Researcher: The target is a cyclophilin-like domain-containing protein from the TACK group.

Target sequence: MKTAKEGECIIEISTASQESFRIRLLRAVAPLTVSQIMRKLPLKSTVIIHEGKMYIPLDVDAKMDKTVKKAARGDVTYSTISKSMVIYMKDSEIQKPEIKLGQALDIDELSKMKSGTSIILRGECK

Starting nanobody, numbered sequentially along the chain: QVQLQESGGGLVQAGGSLRLSCAASGTIFKILLMGWYRQAPGKERELVAGIFNGRFKIYADSVKSRFTISRDNAKNTVYLQMNSLKPEDTAVYYCAAIVSLRNVTSYWGQGTQVTVSS

Structure prediction before any mutation:
């Protein structure tokens, strides 16, 4: 019997004030998109916060993995329309379907971040 | 590197209109987002409007239906048409761009004052 391989990646998001927050991406859920994101790390970006969503623009050529139409607080998705990783700070309906990637591990702390904050993303996969 | 040049601010009476422009120039780059933030005295900077990856637009609730963001891709210029202006819209308006070259980097303009008198 072969053991299935666990496909988790942890991204640490850090600010200039040395706060850090973690998100977990699941390769099994979105193998191509997660791979594309992880290959770009480390990288700098800027958060845009709007209507309970945190957008992190990425220059990633994501493929169409399976999409979802709803997100719960703490869900992490990729939006091909905005070319952004999206972290949901509240339960939301998704107007244009997005690729589910995983979950934020520090959502309460992340929710305090202000729009326009510069961040650095670093990560590793298991 | 990228430089942002804002224009179009000024003084206007309540109910009036202004059009802000922000031109991005410099090294060849891919623009992921252009948009506008504003900051009134004693208040936190807030997002006003943004345009992602060409055509996806977002607006702060306080400016929906009154403000329109648009982008001229050929000129790397973003516009903010501000109609039905209110004294509460008084602020310094900053253009922002999130740009991809080797890395994703944000750039900010110097700001342009918008003052709405009653």
């Amino acid at each position: 019997m072969k053991t299935a391989k666990e496909g988790e990646c942890i991204i640490e998001i850090s600010t200039a004030s040395q706060e850090s927050f973690r998100i977990r991406l699941l390769r099994a859920v979105a193998p191509l998109t997660v791979s594309q994101i992880m290959r770009k790390l480390p990288l700098k970006s800027t958060v845009i916060i709007h209507e309970g969503k945190m957008y992190i623009p990425l220059d990633v050529d994501a493929k169409m993995d399976k999409t979802v139409k709803k997100a719960a607080r703490g869900d992490v998705t990729y939006s091909t329309i905005s070319k952004s990783m999206v972290i949901y700070m509240k339960d939301s309906e998704i107007q244009k379907p997005e690729i589910k990637l995983g979950q934020a591990l520090d959502i309460d702390e992340l929710s305090k971040m202000k729009s326009g904050t510069s961040i650095i993303l670093r990560g590793e996969c298991k | 590197q990228v430089q942002l040049q804002e224009s179009g601010g000024g003084l206007v009476q309540a109910g009036g209109s202004l059009r802000l422009s922000c031109a991005a120039s410099g090294t060849i780059f891919k623009i992921l987002l252009m948009g506008w933030y504003r900051q009134a005295p004693g208040k936190e900077r807030e997002l006003v409007a943004g345009i992602f990856n060409g055509r996806f637009k977002i607006y702060a609730d306080s400016v929906k239906s009154r403000f329109t963001i648009s982008r001229d891709n050929a000129k790397n210029t973003v516009y903010l048409q501000m109609n039905s202006l209110k004294p509460e819209d008084t602020a310094v308006y900053y253009c922002a761009a999130i740009v991809s070259l080797r890395n994703v980097t944000s750039y900010w303009g110097q700001g342009t004052q918008v003052t709405v008198s009653s």

Modeller: The structures are computed rather than measured, so every effect on binding is a prediction.

Researcher: What does V104I do in the binder's CDR3?

Modeller: It is predicted to be helpful and enters the working design. Valine rests against target Ser45. Isoleucine also reaches target Pro57 and Leu58, and its backbone hydrogen-bonds to that of target Lys44, as does neighbouring binder Asn103. Binder Leu32 gives up Pro57 and Leu58, but the extra carbon seems to seat CDR3 better on this nonpolar patch.

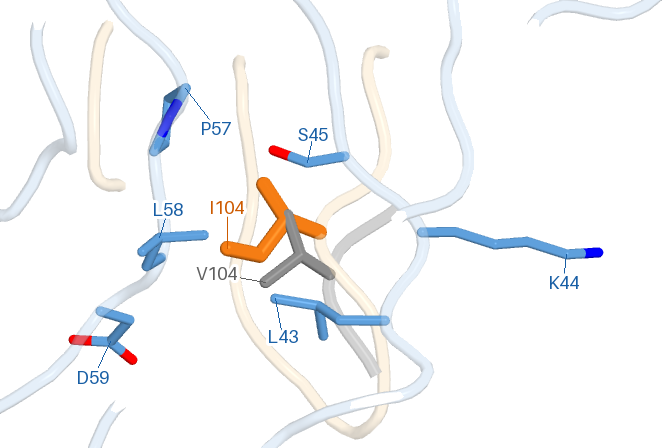
V104I beside target Lys44, Ser45, Pro57 and Leu58, with the old side chain gray, the new one orange and target residues blue. The close-ups each come from a single predicted structure, whose polar contacts are dashed; the discussion ignores those that don't recur across predictions.

Researcher: And S106Y, further along CDR3?

Modeller: That is predicted to be harmful, so serine stays. It only grazes target Thr46, whereas tyrosine lies against both Thr46 and Gly116. The added contact doesn't explain the loss, though the site may suit a small residue.

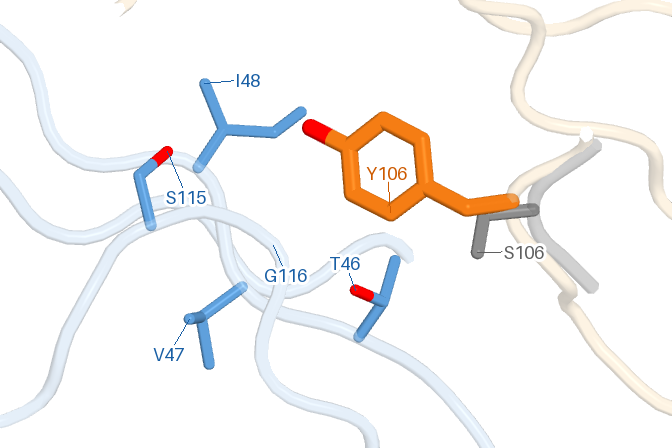
S106Y near target Thr46 and Gly116.

Researcher: What about K30N and L32T in CDR1, with N103W in CDR3?

Modeller: Together they are predicted to be harmful, and none is kept. Binder Lys30 forms a salt bridge with target Asp59, while asparagine finds no stable partner. Binder Leu32 also touches Asp59, but threonine just brushes target Pro57. Tryptophan spreads over target Pro42, Leu43 and Lys44 without Asn103's hydrogen bond. Losing those polar links may matter, but no single edit can be blamed.

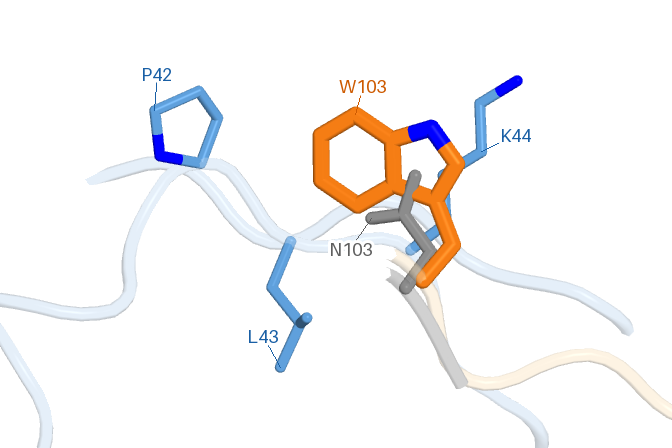
N103W with target Pro42, Leu43 and Lys44.

Researcher: Suppose we combine K30Y, F52H in CDR2 and R102G in CDR3?

Modeller: The set is predicted to be very harmful and is dropped. No reliable binding arrangement emerges, so I can only describe what is removed: binder Lys30's charge opposite target Asp59, binder Phe52's nonpolar ring against target Ile48, Tyr55 and Ser82, and binder Arg102's faint contact with target Leu43. The first two look like the greater sacrifices.

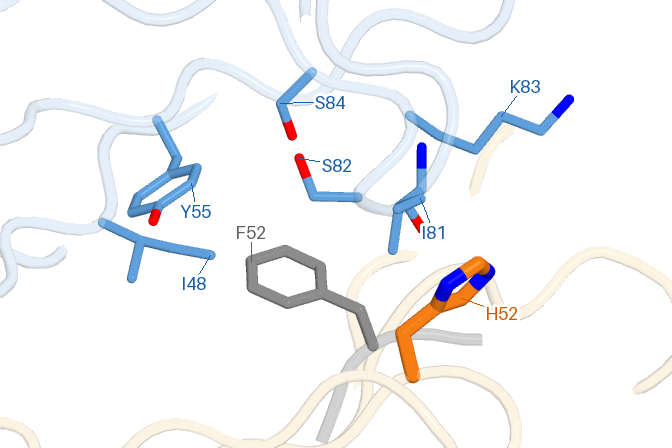
F52H with target Ile48, Tyr55 and Ser82.

Researcher: How does F56L fare in CDR2?

Modeller: It is predicted to be harmless, with no clear gain, so the working design is unchanged. Phenylalanine touches target Tyr55 and Ile81, and leucine retains only Ile81. An aromatic ring appears dispensable here.

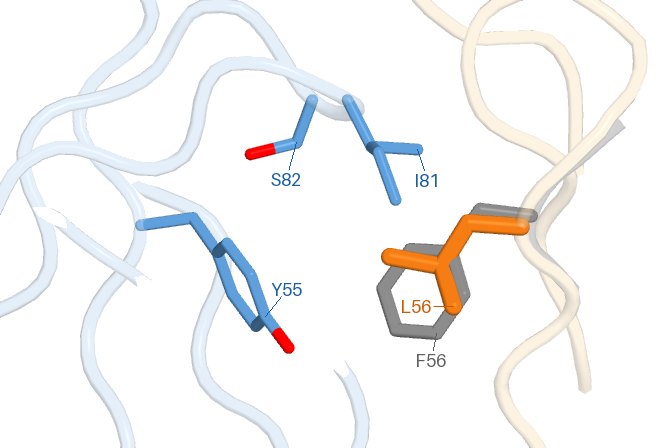
F56L near target Tyr55 and Ile81.

Researcher: What happens with Y59H, also in CDR2?

Modeller: This too is predicted to be harmless, and it isn't adopted. Binder Tyr59 hydrogen-bonds to target His50 through its backbone, while histidine makes only glancing contact. That bond apparently contributes little.

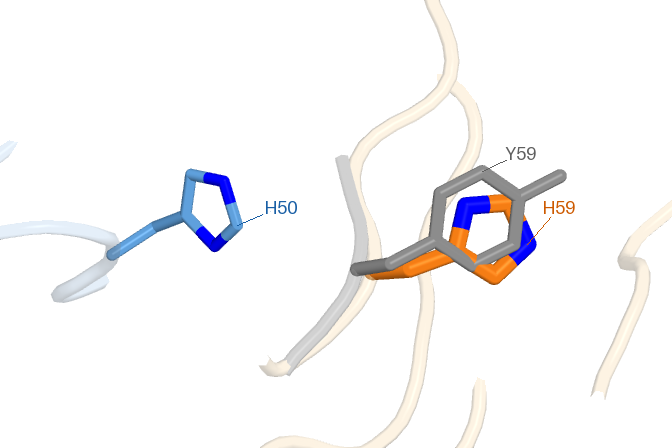
Y59H beside target His50.

Researcher: Back in CDR3, what does S106P do?

Modeller: Proline is predicted to be severely harmful, and serine remains. It sits more fully against target Thr46, but elsewhere binder Ser100 loses its hydrogen bond to target Asp59, binder Leu32 leaves Asp59, and binder Phe56 leaves target Tyr55. Proline restricts the backbone and has no amide hydrogen, so it may distort CDR3. With tyrosine also unfavorable, more contact with Thr46 from this position seems no advantage.

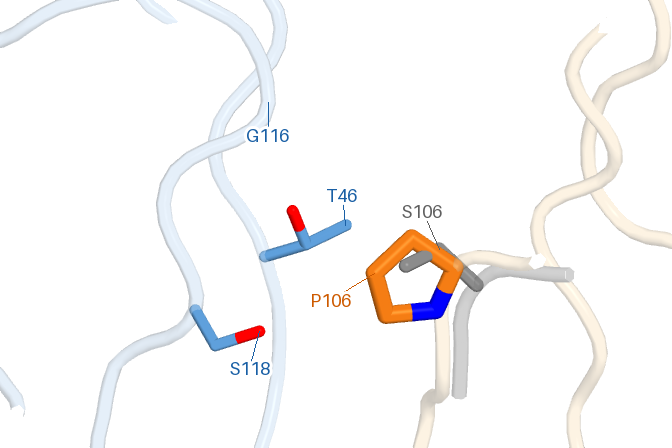
S106P near target Thr46, Gly116 and Ser118.

Researcher: And G54I in CDR2?

Modeller: The edit is predicted to be harmless but is not carried forward. Neither glycine nor isoleucine makes lasting contact with the target, which probably explains the tolerance. Small shifts elsewhere seem to cancel: binder Phe52 loses target Ile48, while binder Tyr37 and Phe56 gain target Ser115 and Ser82, respectively.

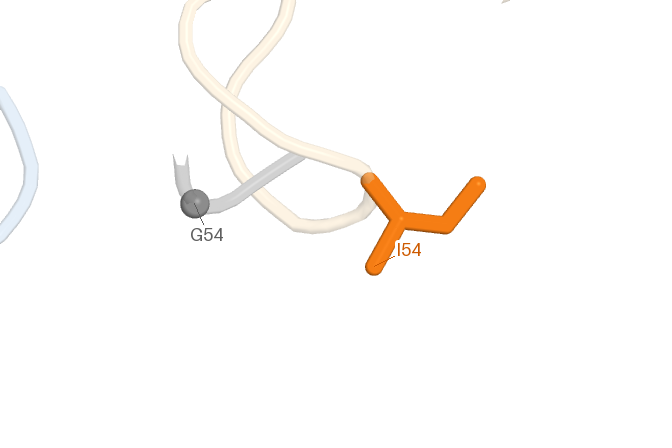
G54I, with the old binder laid onto the new pose and no target residue close enough to draw.

Researcher: What if F56L comes with I58L in CDR2 and I98L in CDR3?

Modeller: The combination is predicted to be helpful, and all three join the working design. Binder Leu58 keeps isoleucine's contact with target His50 and adds target Tyr55. Binder Leu98 meets target Thr46 and Ile48, as isoleucine does. At binder position 56, phenylalanine's contacts with target Tyr55 and Ile81 become light touches on those and Ser82. Since F56L alone changes little, better-fitting branching at 58 or 98 is a plausible cause, but their shares can't be separated.

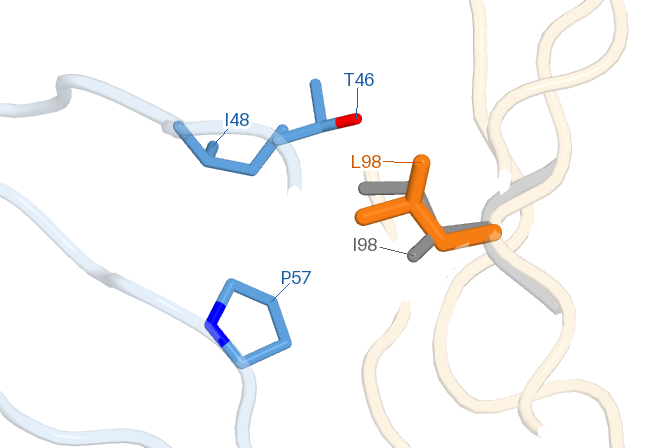
I98L with target Thr46, Ile48 and Pro57.

Researcher: What does L58F do to that new leucine?

Modeller: It is predicted to be harmful, so leucine stays. Phenylalanine retains target His50 but trades Tyr55 for Ile48. The flat, rigid ring may fit between His50 and Tyr55 less well than leucine's forked tip.

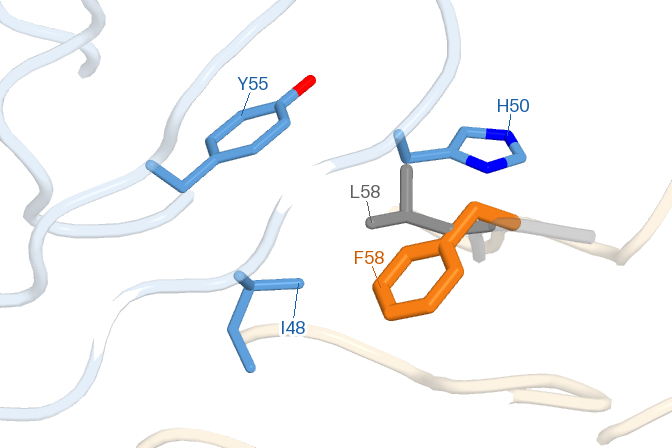
L58F among target Ile48, His50 and Tyr55.

Researcher: How about L33R in CDR1, together with F52H and N103L?

Modeller: This design is predicted to be highly harmful and is set aside. The nanobody binds in a different pose. Binder Leu33 and Phe52 normally share target Ile48. Arginine still touches it, adding target Pro57 and a hydrogen bond to Thr46, while histidine swaps target Tyr55 and Ser82 for Ser115 and Gly116. Binder Leu103 lands on target Gln95 and Lys96, far from Asn103's partner, Lys44. Polar groups around Ile48 may unsettle the original fit. Both designs containing F52H fare very poorly, though neither isolates it.

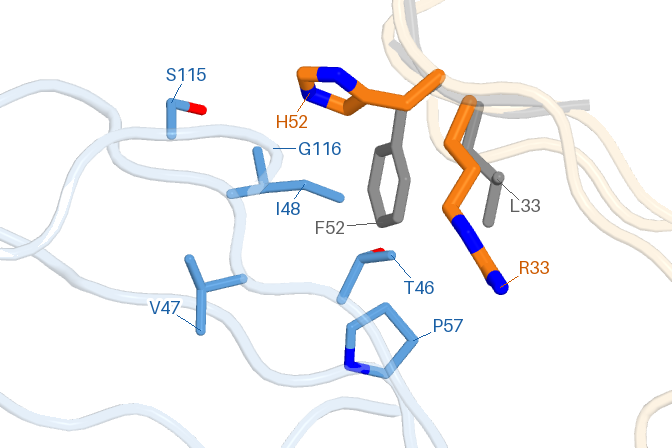
F52H and L33R near target Thr46, Ile48, Pro57, Ser115 and Gly116, with the old binder laid onto the new pose.

Researcher: And L33F alone?

Modeller: Phenylalanine is predicted to be helpful, and the working design takes it up. Both side chains lie against target Ile48, so no new partner explains the gain. The broader ring may simply cover that hydrophobic residue more completely.

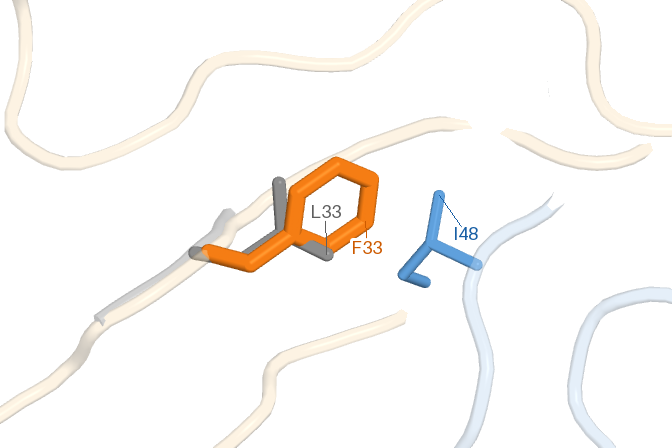
L33F beside target Ile48.

Researcher: What does R102G do by itself?

Modeller: On its own it is predicted to be harmless, and arginine is retained. Either residue merely skims target Leu43, and binder Leu56 slips off target Tyr55 at no evident cost. This suggests that the earlier loss of a reliable pose owes more to K30Y, F52H or both.

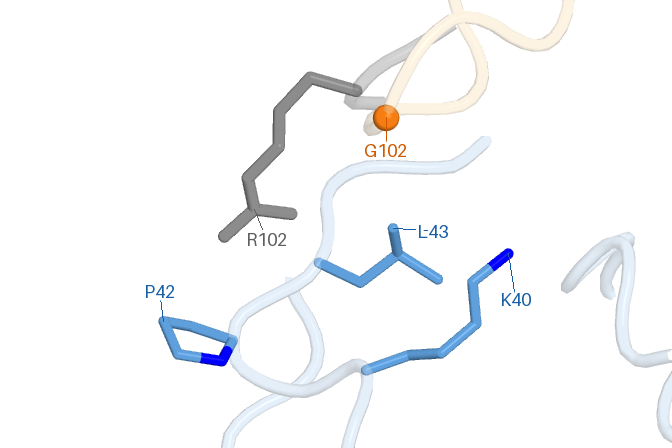
R102G near target Lys40, Pro42 and Leu43.

Researcher: What about L56K in CDR2?

Modeller: Even this charged residue is predicted to be harmless, though it isn't kept. Leucine touches target Tyr55, and lysine reaches both Tyr55 and Ile81, while binder Asn53 loses a hydrogen bond to Ile81's backbone. Lysine's carbon chain can probably supply the modest nonpolar contact that leucine or phenylalanine offers here.

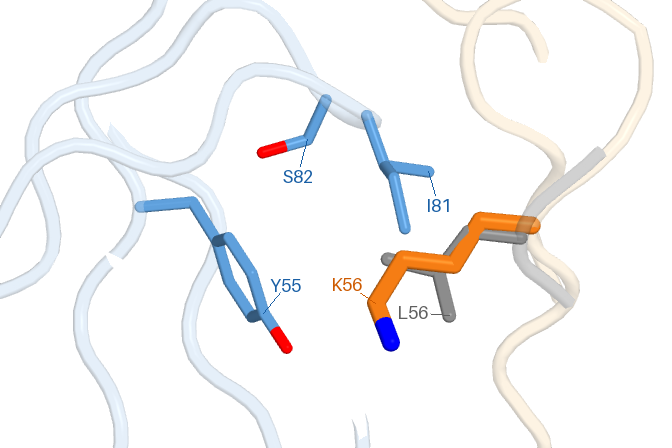
L56K near target Tyr55, Ile81 and Ser82.

Researcher: And L58T in the same loop?

Modeller: Threonine is predicted to be harmful, and leucine holds its place. The shorter side chain gains a hydrogen bond to target His50 but cannot reach Tyr55, which binder Leu56 also loses. New contacts elsewhere, including binder Leu47 on His50, don't compensate. Of the four residues tried at binder position 58, only leucine touches both His50 and Tyr55, which may be its advantage.

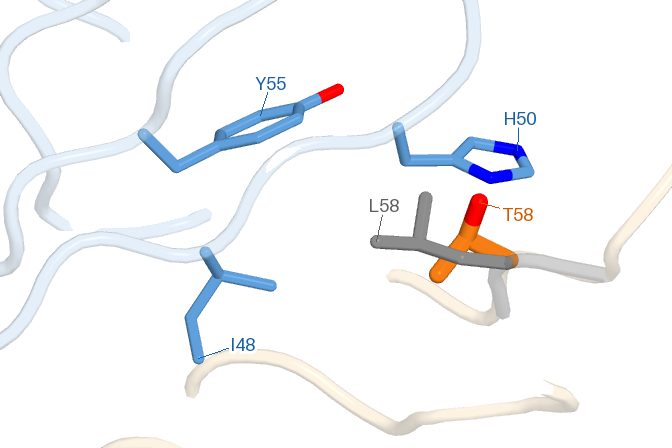
L58T with target Ile48, His50 and Tyr55.

Researcher: Which design is best overall?

Modeller: It is the one carrying L33F, F56L, I58L, I98L and V104I. It is predicted to bind far better than the starting nanobody, and its interface is modelled with confidence.

Final sequence: QVQLQESGGGLVQAGGSLRLSCAASGTIFKILFMGWYRQAPGKERELVAGIFNGRLKLYADSVKSRFTISRDNAKNTVYLQMNSLKPEDTAVYYCAALVSLRNITSYWGQGTQVTVSS

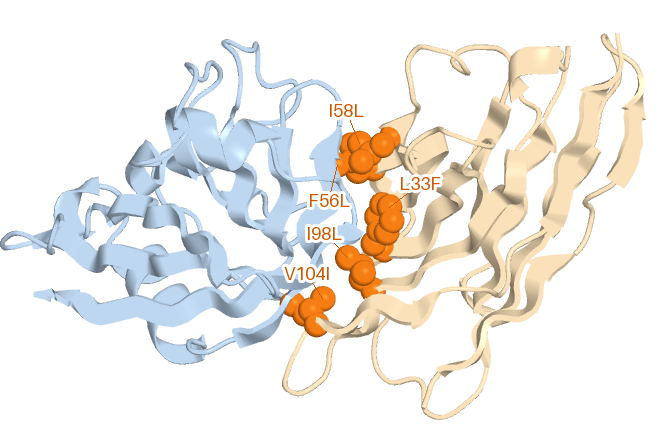
The whole final complex, with the target pale blue, the binder pale orange and side chains that differ from the start as orange spheres.

Researcher: So what does this target want from a binder?

Modeller: The predictions favor closely fitted hydrophobic side chains over target Ile48, Tyr55 and Pro57. In the binder, that means phenylalanine at 33 and 52 against Ile48, leucine at 58 spanning His50 and Tyr55, leucine at 98 over Thr46, Ile48 and Pro57, and isoleucine at 104 against Ser45 and Pro57.

Polar links surround that core. Binder Lys30 and Ser100 hold target Asp59, and binder Asn103 and Ile104 hydrogen-bond to target Lys44's backbone. In the framework, Glu44 and Lys64 form salt bridges with target Lys114 and Glu51, and Tyr37 hydrogen-bonds to target Ser115, although no edit tests those three. Binder positions 54, 56, 59 and 102 tolerate the substitutions tried.

The predictions argue against tyrosine or proline in place of binder Ser106, and against phenylalanine or threonine at 58. Less certainly, because the evidence comes from combined edits, they also discourage polar residues at 33 and 52 and giving up the links made by Lys30 and Asn103.